# Fitting a nanobody to a LAGLIDADG homing endonuclease

A phenylalanine projects from one helix of the target, and side chains from the starting nanobody's CDR1, CDR3 and framework gather around its ring. The target is a LAGLIDADG homing endonuclease from Littorina saxatilis, or possibly one domain of it.

Target sequence: MFSKFHIGDTPVCHCGIADMTMEHLLQHCPIHQKLRAETWSADTPVQEKIFGTLQSLRCTADFIRSSGVPV

Starting nanobody: QVQLVESGGGLVQAGGSLRLSCAASGRTSSIDATAWFRQAPGKEREFVAAVYSSGRTEYADSVKGRFTISRDNAKNTVFLQMNSLKPEDTAVYYCAAATIDYPGGYYYVEHYWGQGTQVTVSS

A model of the two together, with the target as the first chain:
Amino acid sequence: MFSKFHIGDTPVCHCGIADMTMEHLLQHCPIHQKLRAETWSADTPVQEKIFGTLQSLRCTADFIRSSGVPV
Amino acid sequence: QVQLVESGGGLVQAGGSLRLSCAASGRTSSIDATAWFRQAPGKEREFVAAVYSSGRTEYADSVKGRFTISRDNAKNTVFLQMNSLKPEDTAVYYCAAATIDYPGGYYYVEHYWGQGTQVTVSS
Repeated sequence: MFSKFHIGDTPVCHCGIADMTMEHLLQHCPIHQKLRAETWSADTPVQEKIFGTLQSLRCTADFIRSSGVPV
Repeated sequence: QVQLVESGGGLVQAGGSLRLSCAASGRTSSIDATAWFRQAPGKEREFVAAVYSSGRTEYADSVKGRFTISRDNAKNTVFLQMNSLKPEDTAVYYCAAATIDYPGGYYYVEHYWGQGTQVTVSS
């Protein structure tokens, strides 16, 4: 069972290379590389994806939905 | 829930320094990213600096080399060290946190904001 305690218990991403964090999902995870390239320009910083304008946050929500991650 | 409380703002002369603190309480283990934003009167809120769970940081171009963000995990506190302050750094500084939770295999993302701390840089 996945733990809700994030101190040392963050779930490992299915890609096998890192814990699942917003930075990993939105920037690094190889499973989602094509969808990321379709969603943002290559030079979009992580802070814009996480803390950006309402329009940027809508793109992020659409990315999360489209990544196949259950909601 | 997460509560964020900023402190350390004040009045300082140009060229001076201030250190802002953002103390988090509540479900702090869910915090995945913490950032500082600022808003001057009549202007849009702008990004200042962020620190991620990996330890990686990002800075706005306007503050690089002058500001440093850091994190003390033992105290659930993020700091913004602001050096070489300029009058254009005058703003209300806000701490923001993004949380991610994974209940039942589903991502749940929330944003939390502090109430802000005033920084005034006089010439």

Numbering runs sequentially along each chain and follows no antibody scheme. The phenylalanine is target Phe51, met by binder Ala33, Ala35, Phe37, Ala96, Ala98 and His111. Elsewhere, CDR2 engages target Glu23 and Gln47, while CDR1 and CDR3 share target Met22. All structures and binding effects described here are computed, and none is measured. Every edit is in the binder, and each variant is built from, and compared with, the best design so far.

## 1. Ala35→Phe

Ala35→Phe, in CDR1, is predicted to weaken binding. The alanine's methyl group rests against target Phe51, and with phenylalanine there the complex cannot be modelled reliably. A second ring probably lacks room. The starting design is retained.

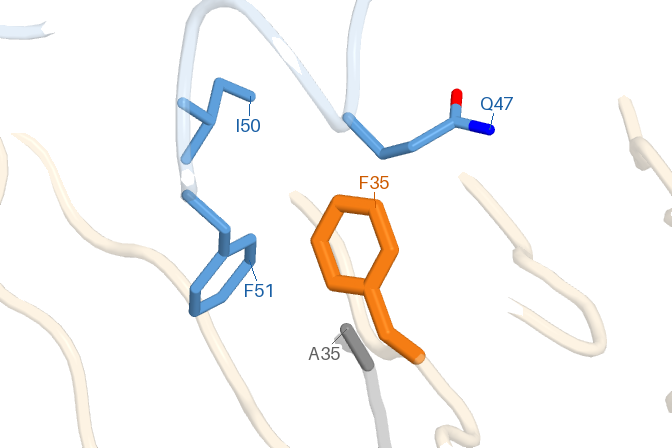
Ala35→Phe near target Gln47, Ile50 and Phe51, with the old side chain gray, the new one orange and target residues blue. Throughout, dashed lines are the polar contacts of just the one model drawn; the text goes by what most predictions agree on, which may be fewer bonds.

## 2. Asp32→Tyr and Glu58→Asn

Together, Asp32→Tyr in CDR1 and Glu58→Asn in CDR2 are expected to enhance affinity. The aspartate lies against target Thr21 and Met22, hydrogen bonding to the latter's backbone, whereas the tyrosine spans Met22 and Ile50. The asparagine gives up the glutamate's bond to the backbone of target Gln47.

The pose shifts, bringing binder Ile100 to target Ile64 and bonding binder Tyr107 to the backbone of target Val69, while some other contacts lapse. A ring plausibly suits the nonpolar patch better than a carboxylate, although neither edit is tested alone. Both are carried forward.

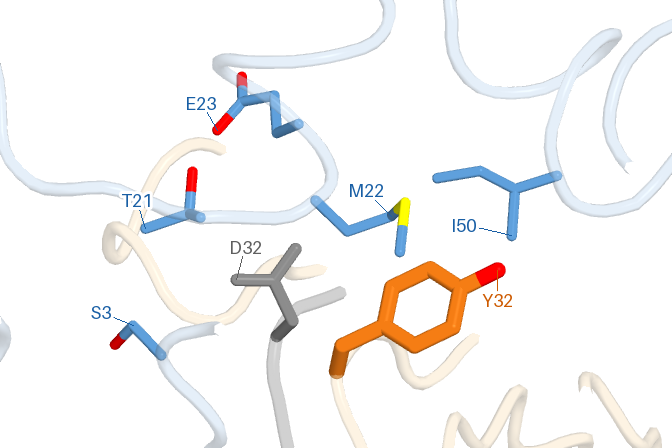
Asp32→Tyr beside target Thr21, Met22, Glu23 and Ile50.

## 3. Val109→Pro

With Val109→Pro in CDR3, the modelled interface improves. The valine only grazes target Ile64, and the proline only grazes target Thr60, so local contacts explain little. Farther away, binder Arg71 and Asn76 reach target Phe2 and Met1, respectively. Proline restricts the backbone and may steady a useful loop shape. The edit is kept.

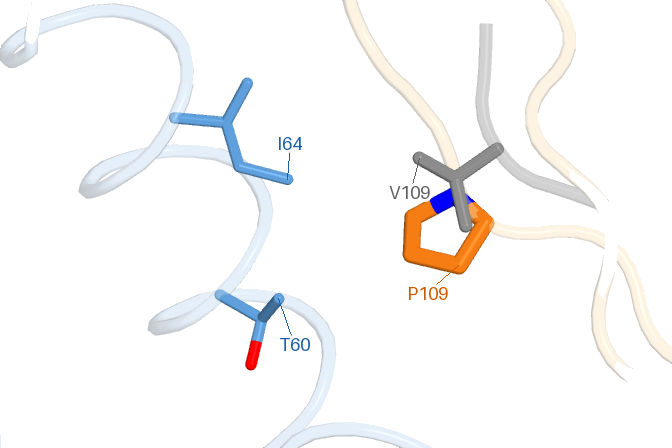
Val109→Pro with target Thr60 and Ile64.

## 4. Ala35→Glu and Ala96→Phe

The combination of Ala35→Glu and, in CDR3, Ala96→Phe is predicted to be severely damaging. Both alanines touch target Phe51, and the variant finds no dependable binding orientation. Burial of a charge, crowding by the new ring, or both could be responsible.

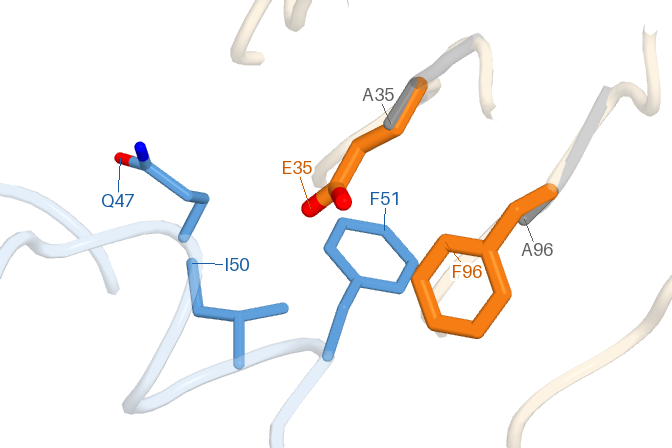
Ala35→Glu and Ala96→Phe, superimposed on the earlier design's pose, with target Gln47, Ile50 and Phe51.

## 5. Ala33→Gly and Ile100→Val

Ala33→Gly in CDR1 and Ile100→Val in CDR3 are predicted to be tolerated, with essentially no net change. Glycine surrenders most of the alanine's contact with target Ile50 and Phe51. Valine keeps target Val71 and exchanges Met22 for Phe5. Trimming these side chains together brings no apparent benefit, so the best design so far stands.

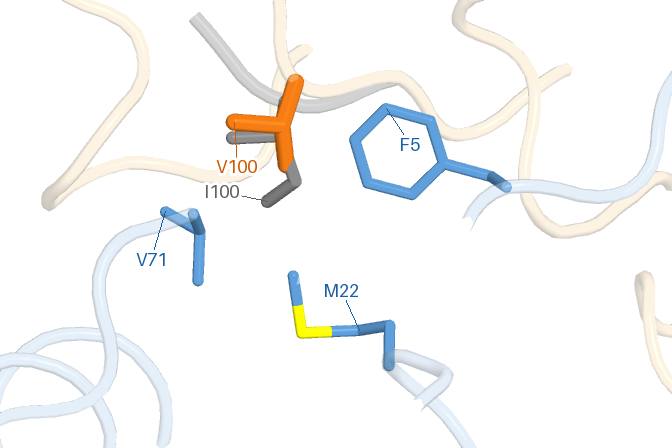
Ile100→Val among target Phe5, Met22 and Val71.

## 6. Ala35→Val

Ala35→Val is expected to reduce affinity sharply. Where alanine fits against target Phe51, valine yields no credible complex. This single edit, like the earlier phenylalanine, suggests that the position has space for little more than a methyl group, although size alone does not explain why valine fares worse.

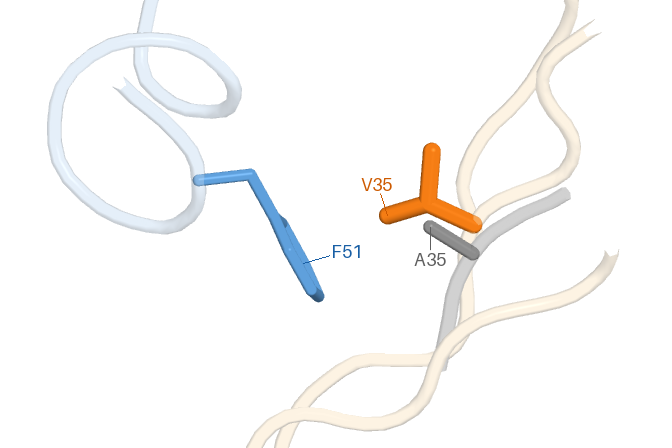
Ala35→Val next to target Phe51.

## 7. Ser29→Thr and Tyr52→Lys

The variant with Ser29→Thr in CDR1 and Tyr52→Lys in CDR2 is far inferior by the score. Binder position 29 remains marginal to the interface. The tyrosine covers target Glu23, Val46 and Ile50, but lysine retains only Glu23. Lost nonpolar contact is the likelier cause, and a positive charge near the glutamate does not appear to compensate.

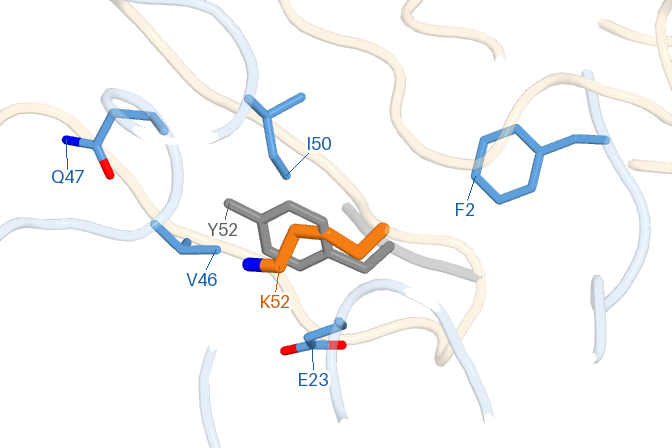
Tyr52→Lys facing target Glu23, Val46, Gln47 and Ile50.

## 8. Tyr32→Pro and Ile100→Pro

On introducing Tyr32→Pro and Ile100→Pro, the modelled interface deteriorates greatly. The tyrosine, by now touching target Phe5, Met22 and Ile50, gives way to a proline that reaches only Met22. Binder position 100 loses its hold on target Met22 and Val71. A new contact between binder Tyr108 and target Leu57 seems a poor exchange, and the prolines may also distort their loops.

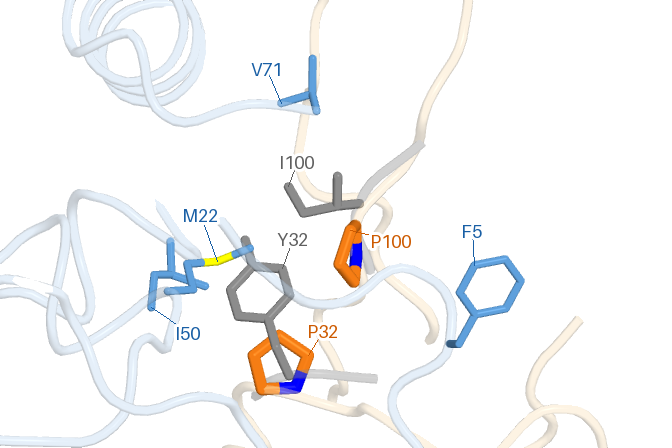
Tyr32→Pro and Ile100→Pro with target Phe5, Met22, Ile50 and Val71.

## 9. Ala33→Phe and Thr34→Phe

The adjacent CDR1 edits Ala33→Phe and Thr34→Phe are predicted to weaken binding greatly. Beforehand, the alanine sits against target Ile50 and Phe51, and the threonine brushes target Phe2. Afterward, the binder's placement is uncertain. Two rings probably overfill the interface or disturb the nanobody's own fold.

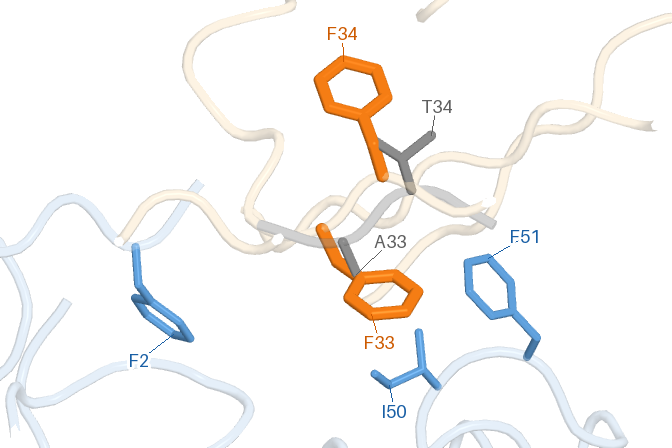
Ala33→Phe and Thr34→Phe near target Phe2, Ile50 and Phe51.

## 10. Tyr32→Leu and His111→Lys

Tyr32→Leu, paired with His111→Lys in CDR3, is expected to reduce affinity substantially. Leucine keeps target Met22 and Ile50 but loses Phe5. Lysine, like histidine, lies along target Phe51 and Leu57, but bonds to the backbone of Phe51 and Gly52 instead of Ile50. Binder Ala33, Arg56 and Ile100 also lose contacts. The missing ring or a charge beside nonpolar residues may be costly, and the two cannot be separated here.

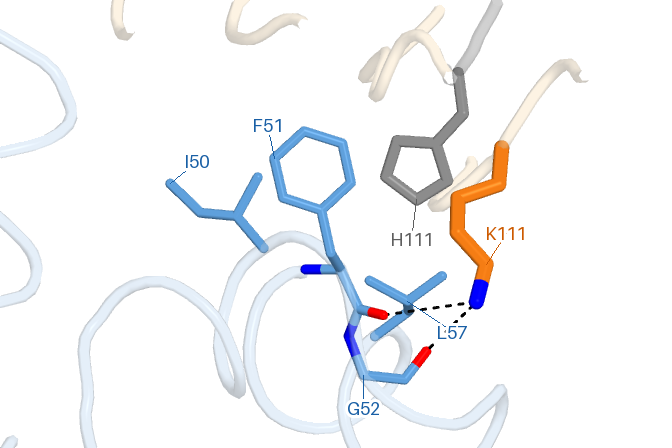
His111→Lys beside target Ile50, Phe51, Gly52 and Leu57.

## 11. Ser29→Thr, Ala98→Trp and Tyr107→Met

Ser29→Thr with the CDR3 edits Ala98→Trp and Tyr107→Met is predicted to be highly damaging. The serine is peripheral, the alanine adjoins target Phe51, and the tyrosine rests on target Ile64 and Val71. No trustworthy complex emerges for the variant. Tryptophan's bulk beside Phe51 is a reasonable suspect, though the other edits may contribute.

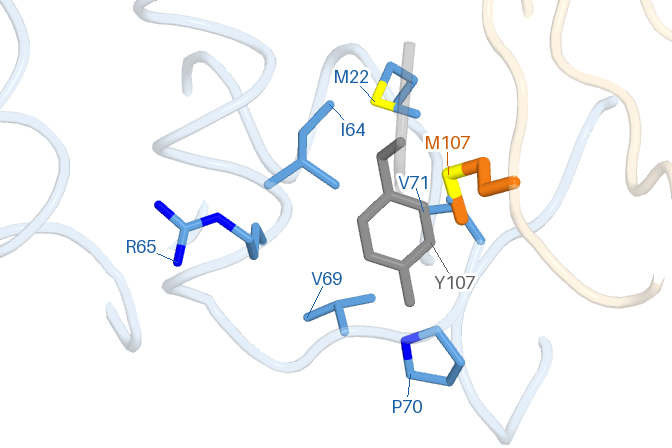
Tyr107→Met, overlaid on the earlier design's pose, with target Ile64, Arg65, Val69 and Val71.

## 12. Ala97→Leu and Ala98→Ile

By the score, the CDR3 pair Ala97→Leu and Ala98→Ile is greatly inferior. Binder Ala98 contacts target Phe51 directly and binder Ala97 only faintly. Enlarging both leaves the binding mode unresolved, which suggests that added hydrophobicity is of no use where space is lacking.

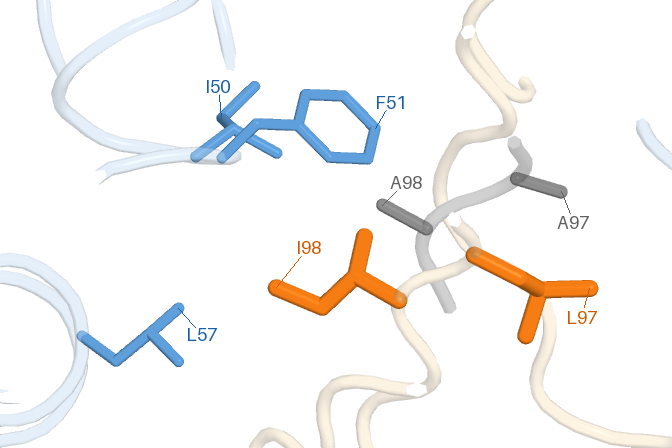
Ala97→Leu and Ala98→Ile near target Ile50, Phe51 and Leu57.

## 13. Pro103→Tyr and His111→Gln

Pro103→Tyr and His111→Gln, both in CDR3, are predicted to strengthen binding. Binder position 103 makes no persistent target contact in either form. Glutamine stays against target Phe51 and Leu57 and replaces histidine's backbone bond at Ile50 with bonds at Phe51 and Gly52. Binder Tyr106 also gains target Arg65, and binder Tyr107 bonds to the backbone of target Val71.

Lysine makes the same contacts as glutamine in variant 10, so these bonds alone cannot explain the gain. A neutral amide may be easier to bury, but the accompanying edits also differ. Both edits are adopted.

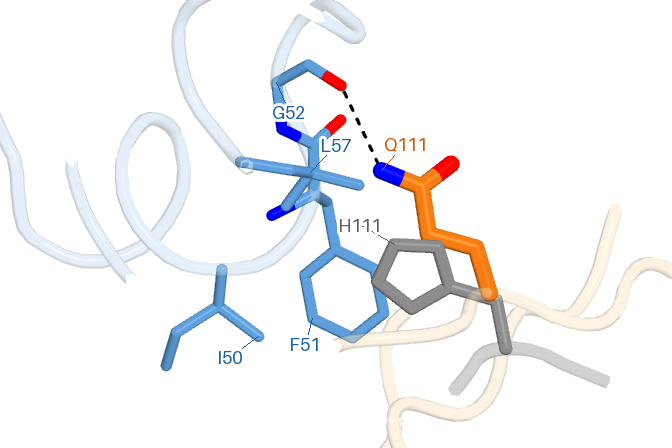
His111→Gln beside target Ile50, Phe51, Gly52 and Leu57.

## 14. Ser29→Ala, Ile100→Val and Glu110→Thr

Ser29→Ala, Ile100→Val and Glu110→Thr are jointly predicted to be advantageous. Previously marginal, binder position 29 now forms a backbone-to-backbone hydrogen bond with target Lys4. Valine touches target Met22, Ile64 and Val71, where isoleucine reaches only Met22. Position 110, in CDR3, has no stable target contact before or after, while its neighbour Gln111 gains a bond to the backbone of target Ile50.

Because the same valine appears in the neutral variant 5, any benefit from it may depend on context. All three edits enter the best design so far.

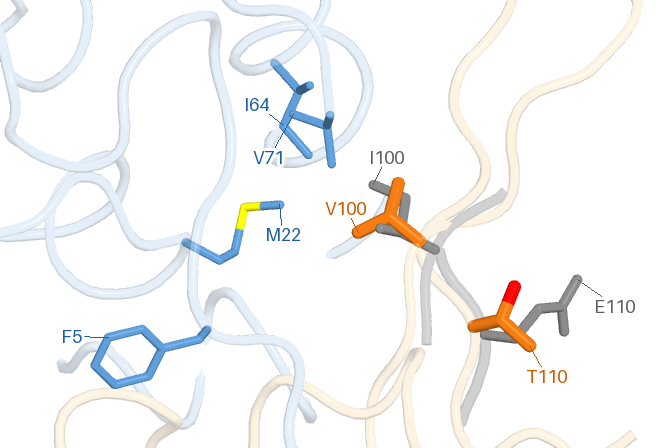
Ile100→Val and Glu110→Thr with target Phe5, Met22, Ile64 and Val71.

## 15. Thr28→Ile and Val100→Phe

With Thr28→Ile in CDR1 and Val100→Phe, the modelled interface deteriorates. Binder position 28 only skims the target's N-terminus either way. Phenylalanine keeps target Met22 and Ile64 but loses Val71, and binder Tyr107 parts from target Ile64 and Arg65. The larger side chain may displace that tyrosine from their shared surface.

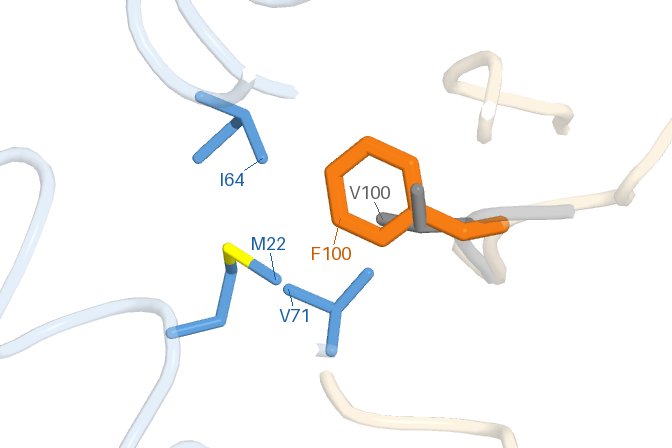
Val100→Phe among target Met22, Ile64 and Val71.

## 16. Tyr52→Trp and Asn58→Val

The CDR2 edits Tyr52→Trp and Asn58→Val are expected to reduce affinity. Tryptophan adds target Gln27 to the tyrosine's contacts. Valine touches target Val46 but cannot make the hydrogen bond that the asparagine now offers target Gln47. The pose shifts and binder Ala33 leaves target Ile50 and Phe51, so peripheral contact seems to come at the expense of the centre.

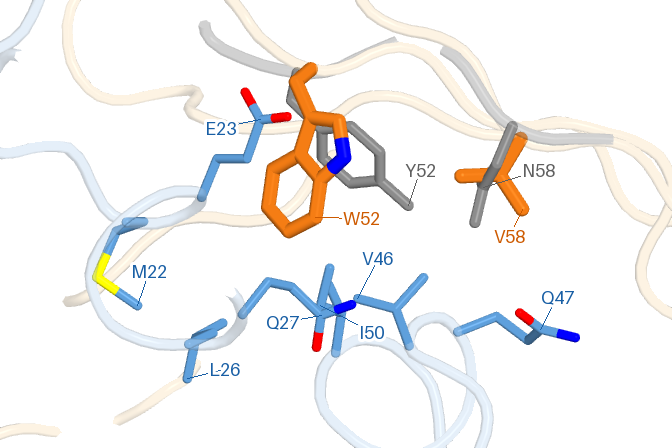
Tyr52→Trp and Asn58→Val with target Glu23, Gln27, Val46, Gln47 and Ile50.

## 17. Ile31→Lys and Arg56→Thr

Ile31→Lys in CDR1 and Arg56→Thr in CDR2 are predicted to weaken binding severely. The isoleucine lies against target Phe2, and the arginine forms a salt bridge with target Glu23. The variant cannot be placed with confidence. It puts a charge at a nonpolar contact and removes one from an ion pair, and either change could be to blame.

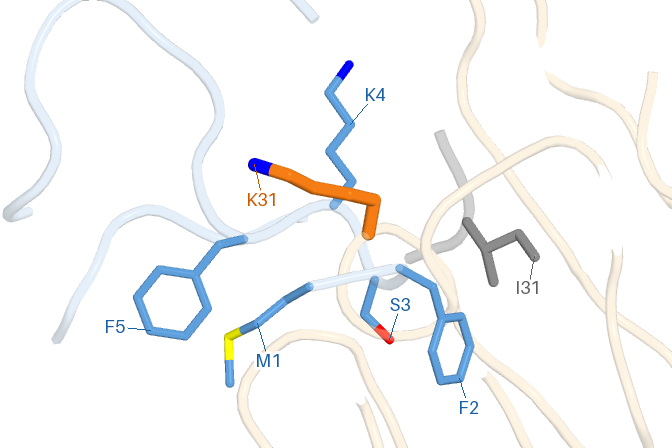
Ile31→Lys, superimposed on the earlier design's pose, with target Met1 through Phe5.

## 18. Tyr107→Phe

Tyr107→Phe is inferior by the score. The ring still meets target Ile64, Arg65 and Val71, but the hydrogen bond to the Val71 backbone disappears. Since the edit removes only a hydroxyl group, that bond is the probable source of the difference.

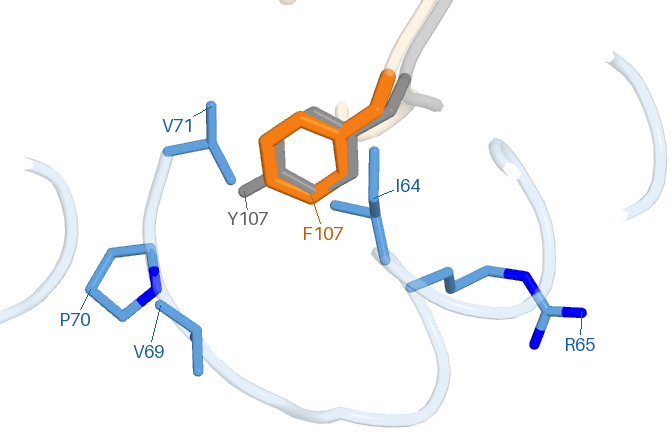
Tyr107→Phe beside target Ile64, Arg65, Val69, Pro70 and Val71.

## 19. Tyr52→Trp, Ser54→Thr and Tyr106→Thr

Combining Tyr52→Trp and Ser54→Thr in CDR2 with Tyr106→Thr in CDR3 is predicted to be damaging. Tryptophan adds target Leu26, and binder Thr54 preserves the serine's bond to target Glu23 while reaching Phe5 and Thr21. However, binder Thr106 nearly loses target Arg65, and binder Asn58 no longer bonds to target Gln47. Binder Ala33 again leaves target Ile50 and Phe51. Both Trp52 variants share this loss, which implicates the larger ring without isolating it.

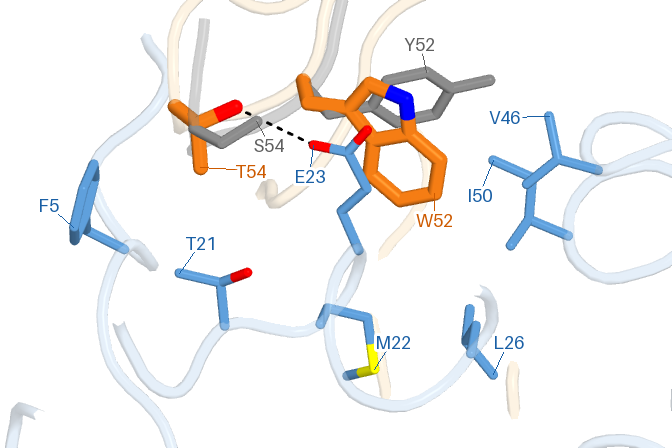
Tyr52→Trp and Ser54→Thr with target Phe5, Thr21, Glu23, Leu26, Val46 and Ile50.

## The final design and what the target wants

Variant 14 is the best overall. It carries Ser29→Ala, Asp32→Tyr, Glu58→Asn, Ile100→Val, Pro103→Tyr, Val109→Pro, Glu110→Thr and His111→Gln. It is far superior to the starting design by the score, and its interface is predicted with confidence.

Final nanobody: QVQLVESGGGLVQAGGSLRLSCAASGRTASIYATAWFRQAPGKEREFVAAVYSSGRTNYADSVKGRFTISRDNAKNTVFLQMNSLKPEDTAVYYCAAATVDYYGGYYYPTQYWGQGTQVTVSS

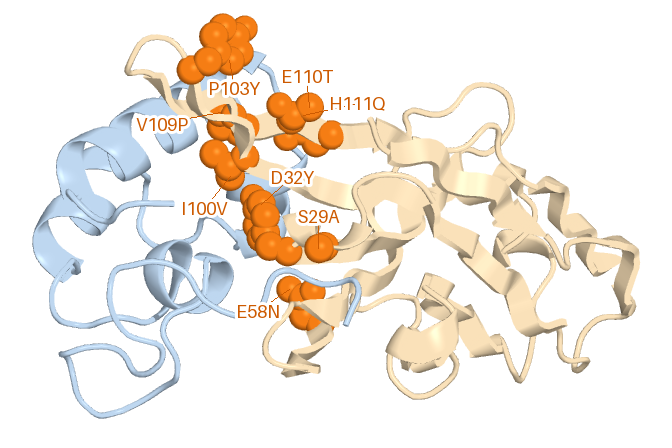
The whole final complex, with the target pale blue, the binder pale orange and side chains that differ from the start as orange spheres.

Above all, the predictions favor leaving room for target Phe51. Binder alanines 33, 35, 96 and 98 line its recess alongside binder Phe37, and neutral Gln111 adds a bond to the nearby target backbone. Every variant that enlarges one of these alanines fares worse, although only position 35 is tested alone.

Around this centre, the predictions favor binder tyrosines at 32 and 52 against target Ile50, a compact aliphatic residue at 100 against target Met22, Ile64 and Val71, and a nonpolar residue at 31 against target Phe2. Single edits give the clearest support to binder Pro109 and to the hydroxyl of binder Tyr107. At the polar edge, the favored design pairs binder Ser54 and Arg56 with target Glu23, and binder Asn58 with target Gln47.

The main thing to avoid is bulk around target Phe51. On the less certain evidence of combined edits, the predictions also disfavor lysine at binder positions 31, 52 and 111, proline at 32 and 100, tryptophan at 52 and phenylalanine at 100.